# Substitutions in a minibinder against a translation initiation factor 3 domain

The target is a translation initiation factor 3 C-terminal domain-containing protein from Pentapetalae.

Target sequence: MDLKELKMGYNIDVHDYSVRLKAAQKFLKDGDKVKVIVNLKGRENEFRAKAVELLKQFQIDVGELATLEGKNFKDRNMFIVLVPNKILLQKAQDQPKEND

Starting binder: HKKKKEKKKKEKEKRIKKLKKIEKKIRKLLKKAEKLIKKFEKGKSEKLEDEIEDVFWELYGYRRIMKKEDKKGGNKLEKEFEKLMDEFDEILNQ

Folding the sequences together gives this model.
């Protein structure tokens, strides 16, 4: 399990957003964690709310492939960490019950 | 004819009731955020900052619903959320 980093600006366009979403989906299916980063610099600090909204939308668009492990919005290096959904991993290895 | 209008009316009423339930939850979250921001202004702490961010994170999940009401006319809830976000940002930048 590796940690993959994906960076985007708060004003990312639809095409670049889609590329990063597809990459995140691939990494999660491969069993990797994904750190999605929005880095605010200088005057971009006023767009903090838009960056948080963007990261929330990214989590929603990833959907059931991941669960949220962590988030950081306290500084200009804003991010979320998405981990592969344990249900998918457990389904692949499969044991619904662990009784003897 | 008349049954078709009654069915549309009942579906509209059901949707309105569901939206009112969601609105109550959003208003509870907005009130919680307002209280936490007032506390944070009086005494900044990482714990209060984390609590405010968690409430905003939940509110962002409802943002699409708040924006849809803007499409159909005024959106009081979105304006309240934006006001609270601006207040929080102002305190953070002090």

All structures and binding outcomes here are computed, and none is measured.

## Step 1: E49Q, D50E, E53R, F88E

In silico, affinity with E49Q, D50E and E53R in helix 2 and F88E in helix 3 declines relative to the starting binder. Neither design settles into a reliable pose, so contacts cannot explain the decline.

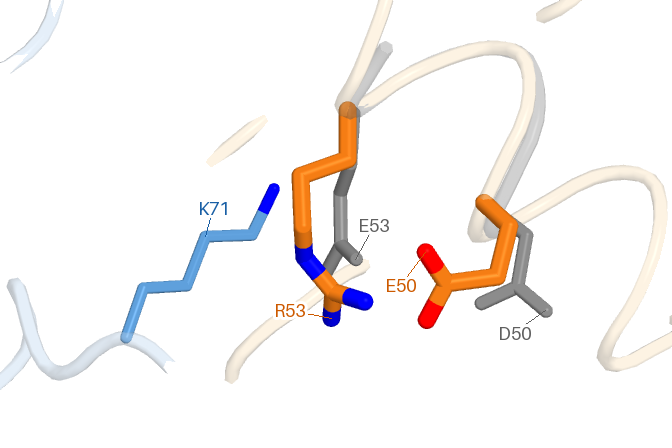
E53R and D50E near target K71, binders superimposed, with old side chains gray, new ones orange and target residues blue. The close-ups each come from a single predicted structure, whose polar contacts are dashed; the text goes by what most predictions agree on, which may be fewer bonds.

## Step 2: W57F

For W57F, in helix 2, the predicted consequence is a loss of binding. The aromatic side chain shrinks, but both poses are too uncertain to show what it touches. The starting binder remains the best design so far.

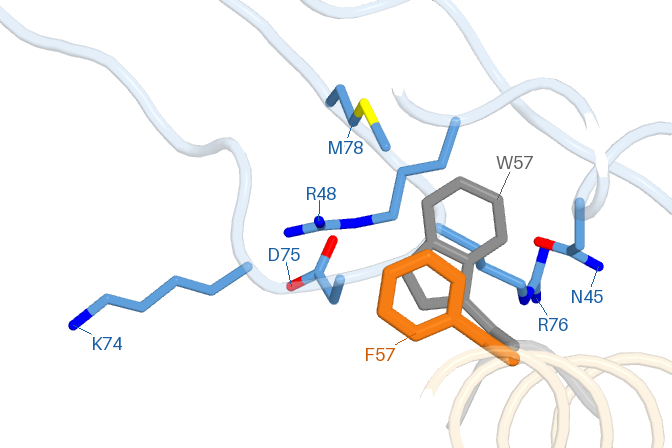
W57F near target N45, R48, K74 and M78, binders superimposed.

## Step 3: E53I

Once E53I is made, the binder is expected to grip the target far more tightly. A defined pose emerges, with I53 of helix 2 resting against target F73. A branched hydrocarbon probably suits that ring better than glutamate, whose charge is costly to bury. E53I is carried forward.

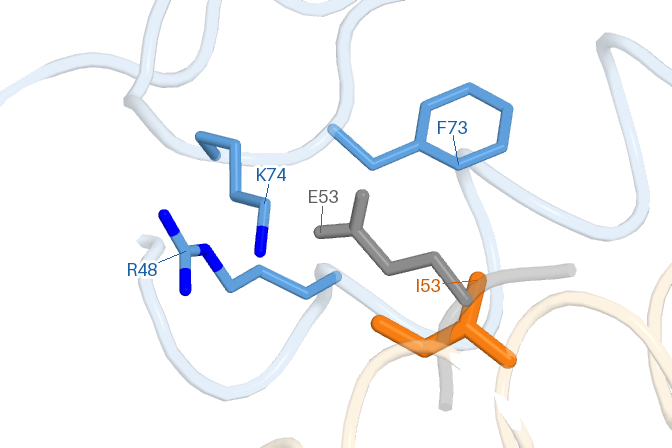
E53I with target R48, F73 and K74.

## Step 4: R63Q

Against the best design so far, R63Q is predicted to bind far worse. R63, in helix 2, forms a salt bridge with target E53. Neutral glutamine cannot replace it, and the pose becomes uncertain, suggesting that this charge pair helps position the binder.

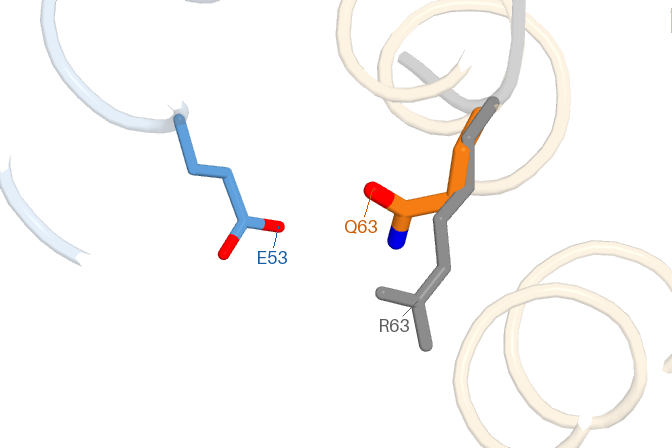
R63Q with target E53, binders superimposed.

## Step 5: I53T

If we introduce I53T, we see much looser predicted binding. Isoleucine's contact with target F73 gives way to an unsettled pose. Threonine is also branched, but smaller and polar, so the site appears to need nonpolar bulk.

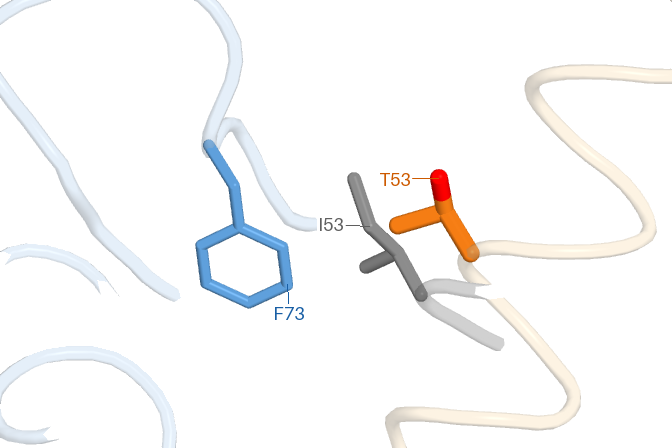
I53T with target F73.

## Step 6: G61E

G61E pushes predicted binding sharply downward. G61, in helix 2, only grazes target K56 and I60, whereas glutamate lies against K56 and forms a salt bridge with it. Binder W57 also reaches target Q59, but binder R64 loses target Q57, and binder K68 loses its bridge to target D61. The added side chain may crowd a close approach between the helices.

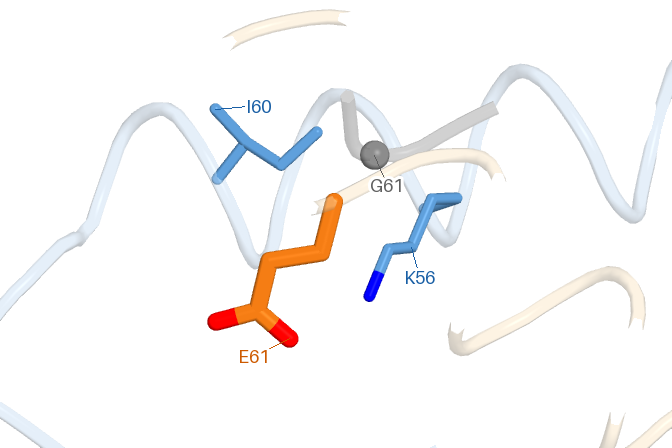
G61E with target K56 and I60.

## Step 7: W57F, I91V

In silico, affinity with W57F and I91V falls far below the best design so far. W57 lies against target L55, K56, L68, K71, F73 and I80, while I91, in helix 3, makes no lasting target contact. The variant has no dependable pose. A smaller ring may fill this largely nonpolar site less well, though I91V could also contribute.

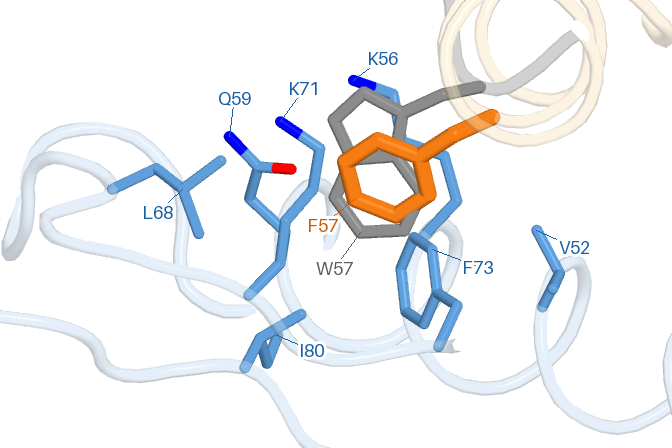
W57F with target V52, K56, L68, K71, F73 and I80.

## Step 8: D89Y

For D89Y, the modelled result is a loss of binding. Both aspartate and tyrosine at this helix 3 position touch target A49. The large ring finds no new partner, and the contacts leave the loss unexplained.

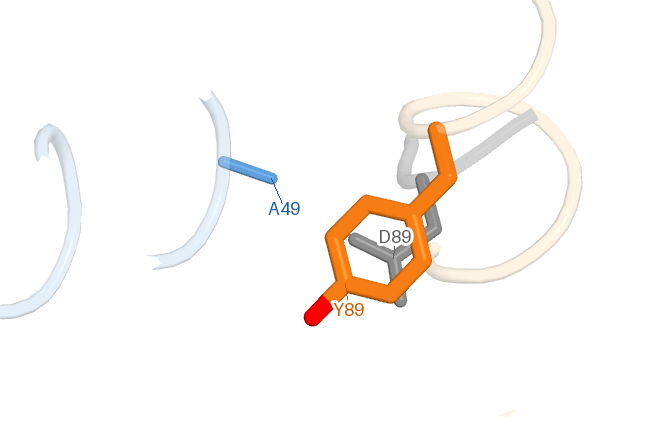
D89Y with target A49.

## Step 9: Y60F

With Y60F, the binder is expected to hold the target more loosely. Either ring, on helix 2, sits against target V52, E53 and K56. Elsewhere, binder W57 trades target L68 for Q59, and the bridges from binder D50 to target K74 and binder K68 to target D61 disappear. These indirect changes may explain the decline.

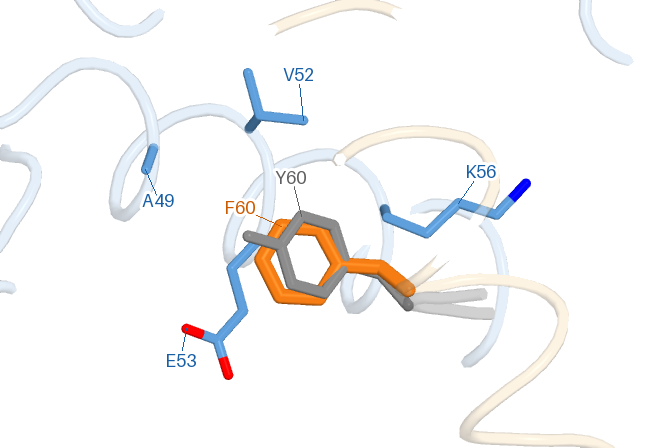
Y60F with target A49, V52, E53 and K56.

## Step 10: D54E, Y60R, K68R, D89N

The variant with D54E, Y60R, K68R and D89N is predicted to bind far worse. Beforehand, binder D54 and K68 form salt bridges with target K71 and D61, while Y60 and D89 contact the target's helix. Afterward, no pose is trustworthy. Arginine could clash electrostatically with target K56, but no single substitution can be blamed.

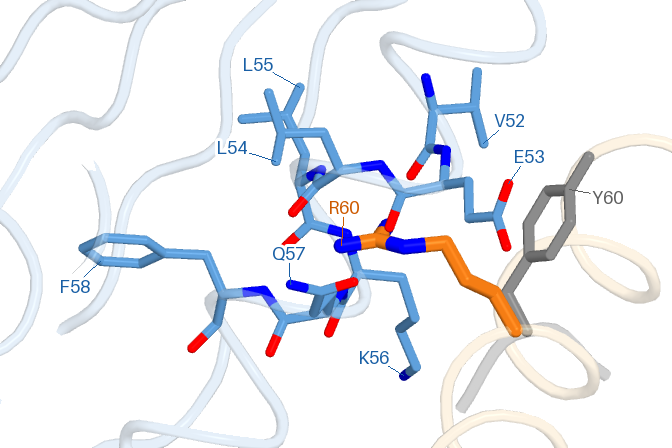
Y60R with target V52, E53 and K56, binders superimposed.

## Step 11: R64K

Introducing R64K gives looser predicted binding. Lysine, on helix 2, keeps arginine's contacts with target Q57 and I60 and adds a hydrogen bond to Q57. However, both position 64 and binder K68 lose their salt bridges to target D61, which probably outweighs the new bond.

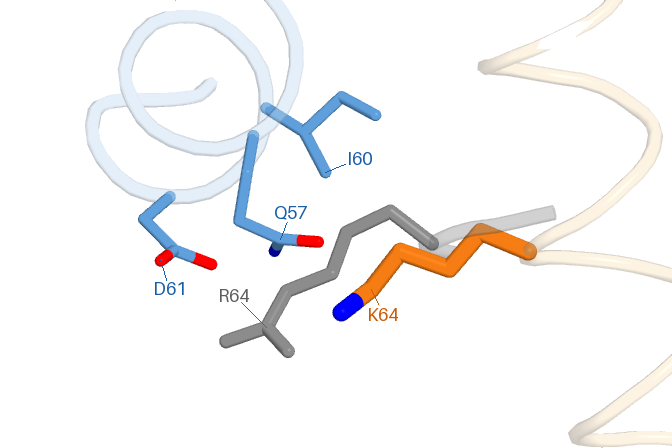
R64K with target Q57, I60 and D61.

## Step 12: D50N, W57F, R64H, N93A

Together, D50N, W57F, R64H and N93A push predicted binding downward. The pose shifts. N50 gives up the bridge to target K74 but still touches it, and hydrogen-bonds to target R48, which binder E49 now bridges. F57 keeps most of tryptophan's partners, exchanging target L55 for V52. H64 retains only target I60, both bridges to target D61 vanish, and A93 loses asparagine's hydrogen bond to the backbone of target E46. The causes cannot be separated.

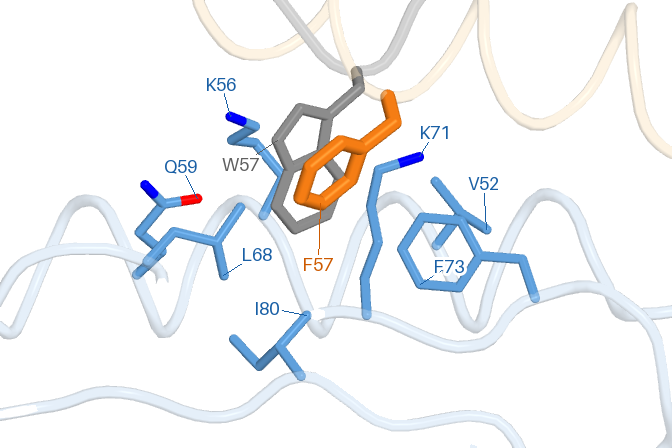
W57F with target V52, K56, L68, K71, F73 and I80.

## Step 13: D50N, Y60F, L92M, N93A

In silico, affinity with D50N, Y60F, L92M and N93A improves over the best design so far. In a shifted pose, N50 touches target K74 without a salt bridge, and F60 adds target A49. On helix 3, M92 meets target N45 and E46 instead of leucine's R48 and A49, while A93 touches E46 without the hydrogen bond. Binder E49 and I53 gain target R48, although W57 loses target L68 and R64 loses target Q57 and I60.

Y60F alone is unfavorable, so the benefit seems to come from the other substitutions or the combination. All four are carried forward.

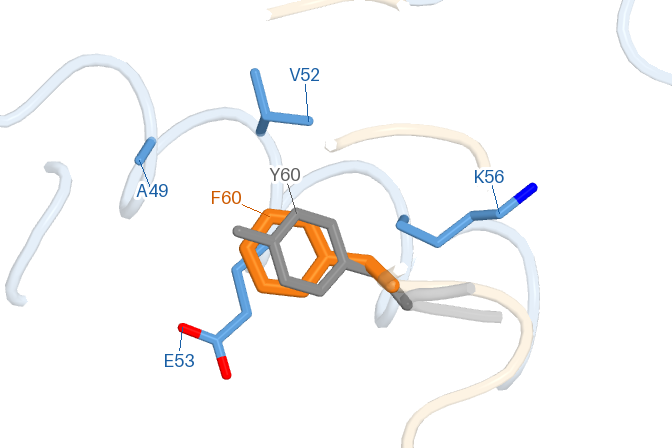
Y60F with target A49, V52, E53 and K56.

## Step 14: D54Y

For D54Y, the predicted consequence is a large loss of binding. Binder D54, in helix 2, pairs with target K71, whereas tyrosine meets target F27 in a displaced pose. Binder E49 loses its packing with target R48, and binder F56 and F60 leave target A49. The salt bridge probably helps hold the helix in register.

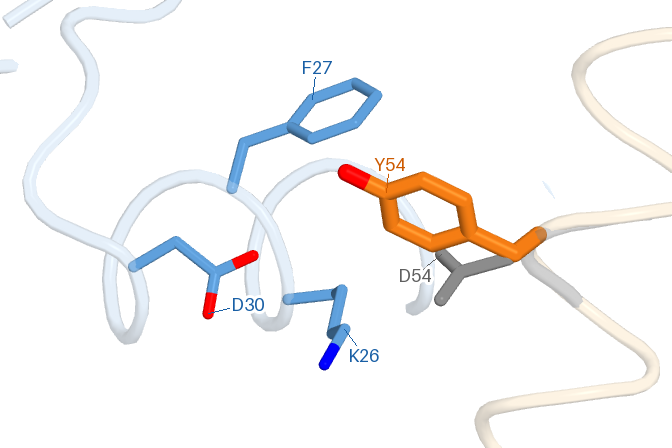
D54Y with target K26, F27 and D30, binders superimposed.

## Step 15: F60V, R64A

Once F60V and R64A are made, the binder is expected to grip more tightly. V60 keeps target E53 and K56 but releases A49 and V52. R64 has no stable partner by now, and alanine merely brushes target Q57 and I60. Binder E49 switches its salt bridge from target R48 to K74, which also gains a bridge from binder E46 and a hydrogen bond from N50. The smaller side chains may let helix 2 settle toward this lysine. Both substitutions are carried forward.

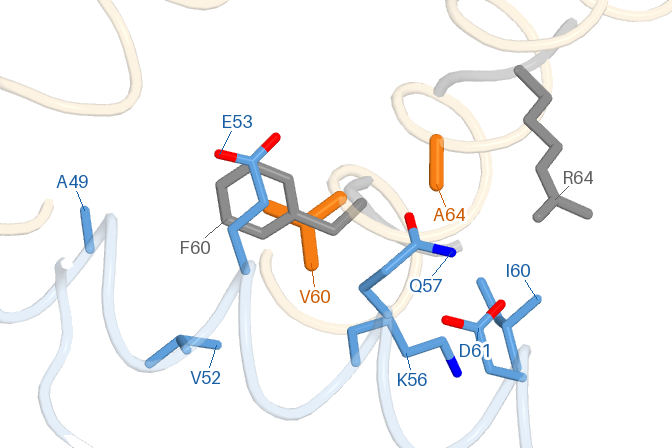
F60V and R64A with target V52, E53, K56, Q57 and I60.

## Step 16: E46R, F56L, V60I, R63K

The variant with E46R, F56L, V60I and R63K, all in helix 2, is predicted to bind worse. R46 replaces a salt bridge to target K74 with a like charge. L56 loses phenylalanine's hold on target A49 and V52, and K63 loses the bridge to target E53. As the pose shifts, binder I60 gains target V52, and binder E49 and N50 turn their polar bonds from target K74 to R48. Any of these changes could contribute.

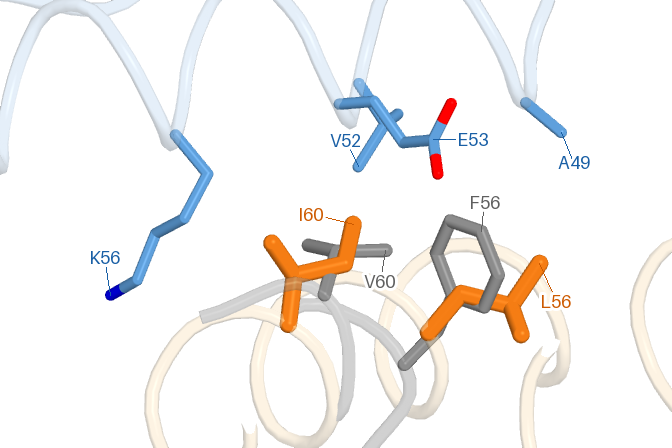
V60I and F56L with target A49, V52, E53 and K56.

## What the predictions favor

The best design comes from step 15 and carries D50N, E53I, Y60V, R64A, L92M and N93A. It has a confidently modelled interface and far better predicted binding than the start.

Final binder: HKKKKEKKKKEKEKRIKKLKKIEKKIRKLLKKAEKLIKKFEKGKSEKLENEIIDVFWELVGYRAIMKKEDKKGGNKLEKEFEKLMDEFDEIMAQ

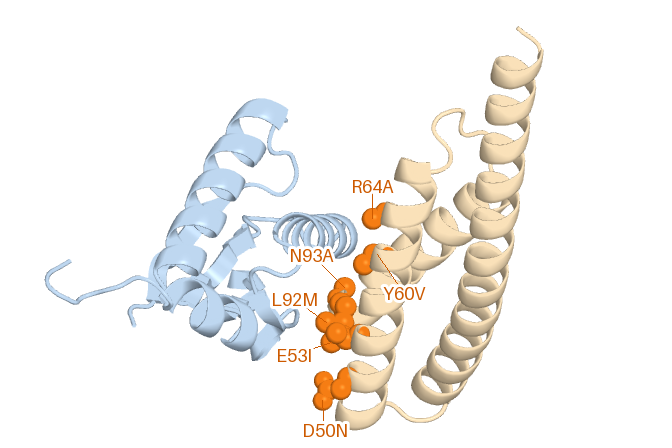
The final complex, with the target pale blue, the binder pale orange and side chains that differ from the start as orange spheres.

The predictions favor a nonpolar center on helix 2. Binder I53, the clearest single gain, covers target F73. Binder W57 spans target V52, L55, L68, F73 and I80, and every variant with phenylalanine there fares worse. Binder F56 and F88 cover target A49 and V52, with M85, D89 and M92 extending helix 3's contact around target R48 and A49.

Around this center, the models favor complementary polar groups: binder D54 for target K71, binder R63 for target E53, and binder E46, E49 and N50 for target K74. Small side chains at binder positions 60 and 64 are favored as a pair in the final pose.

The predictions argue against polar residues at binder position 53, tyrosine at 54 or 89, glutamate in place of G61, and loss of the charge at 63. An added salt bridge or hydrogen bond can still lower predicted affinity when neighboring contacts are lost.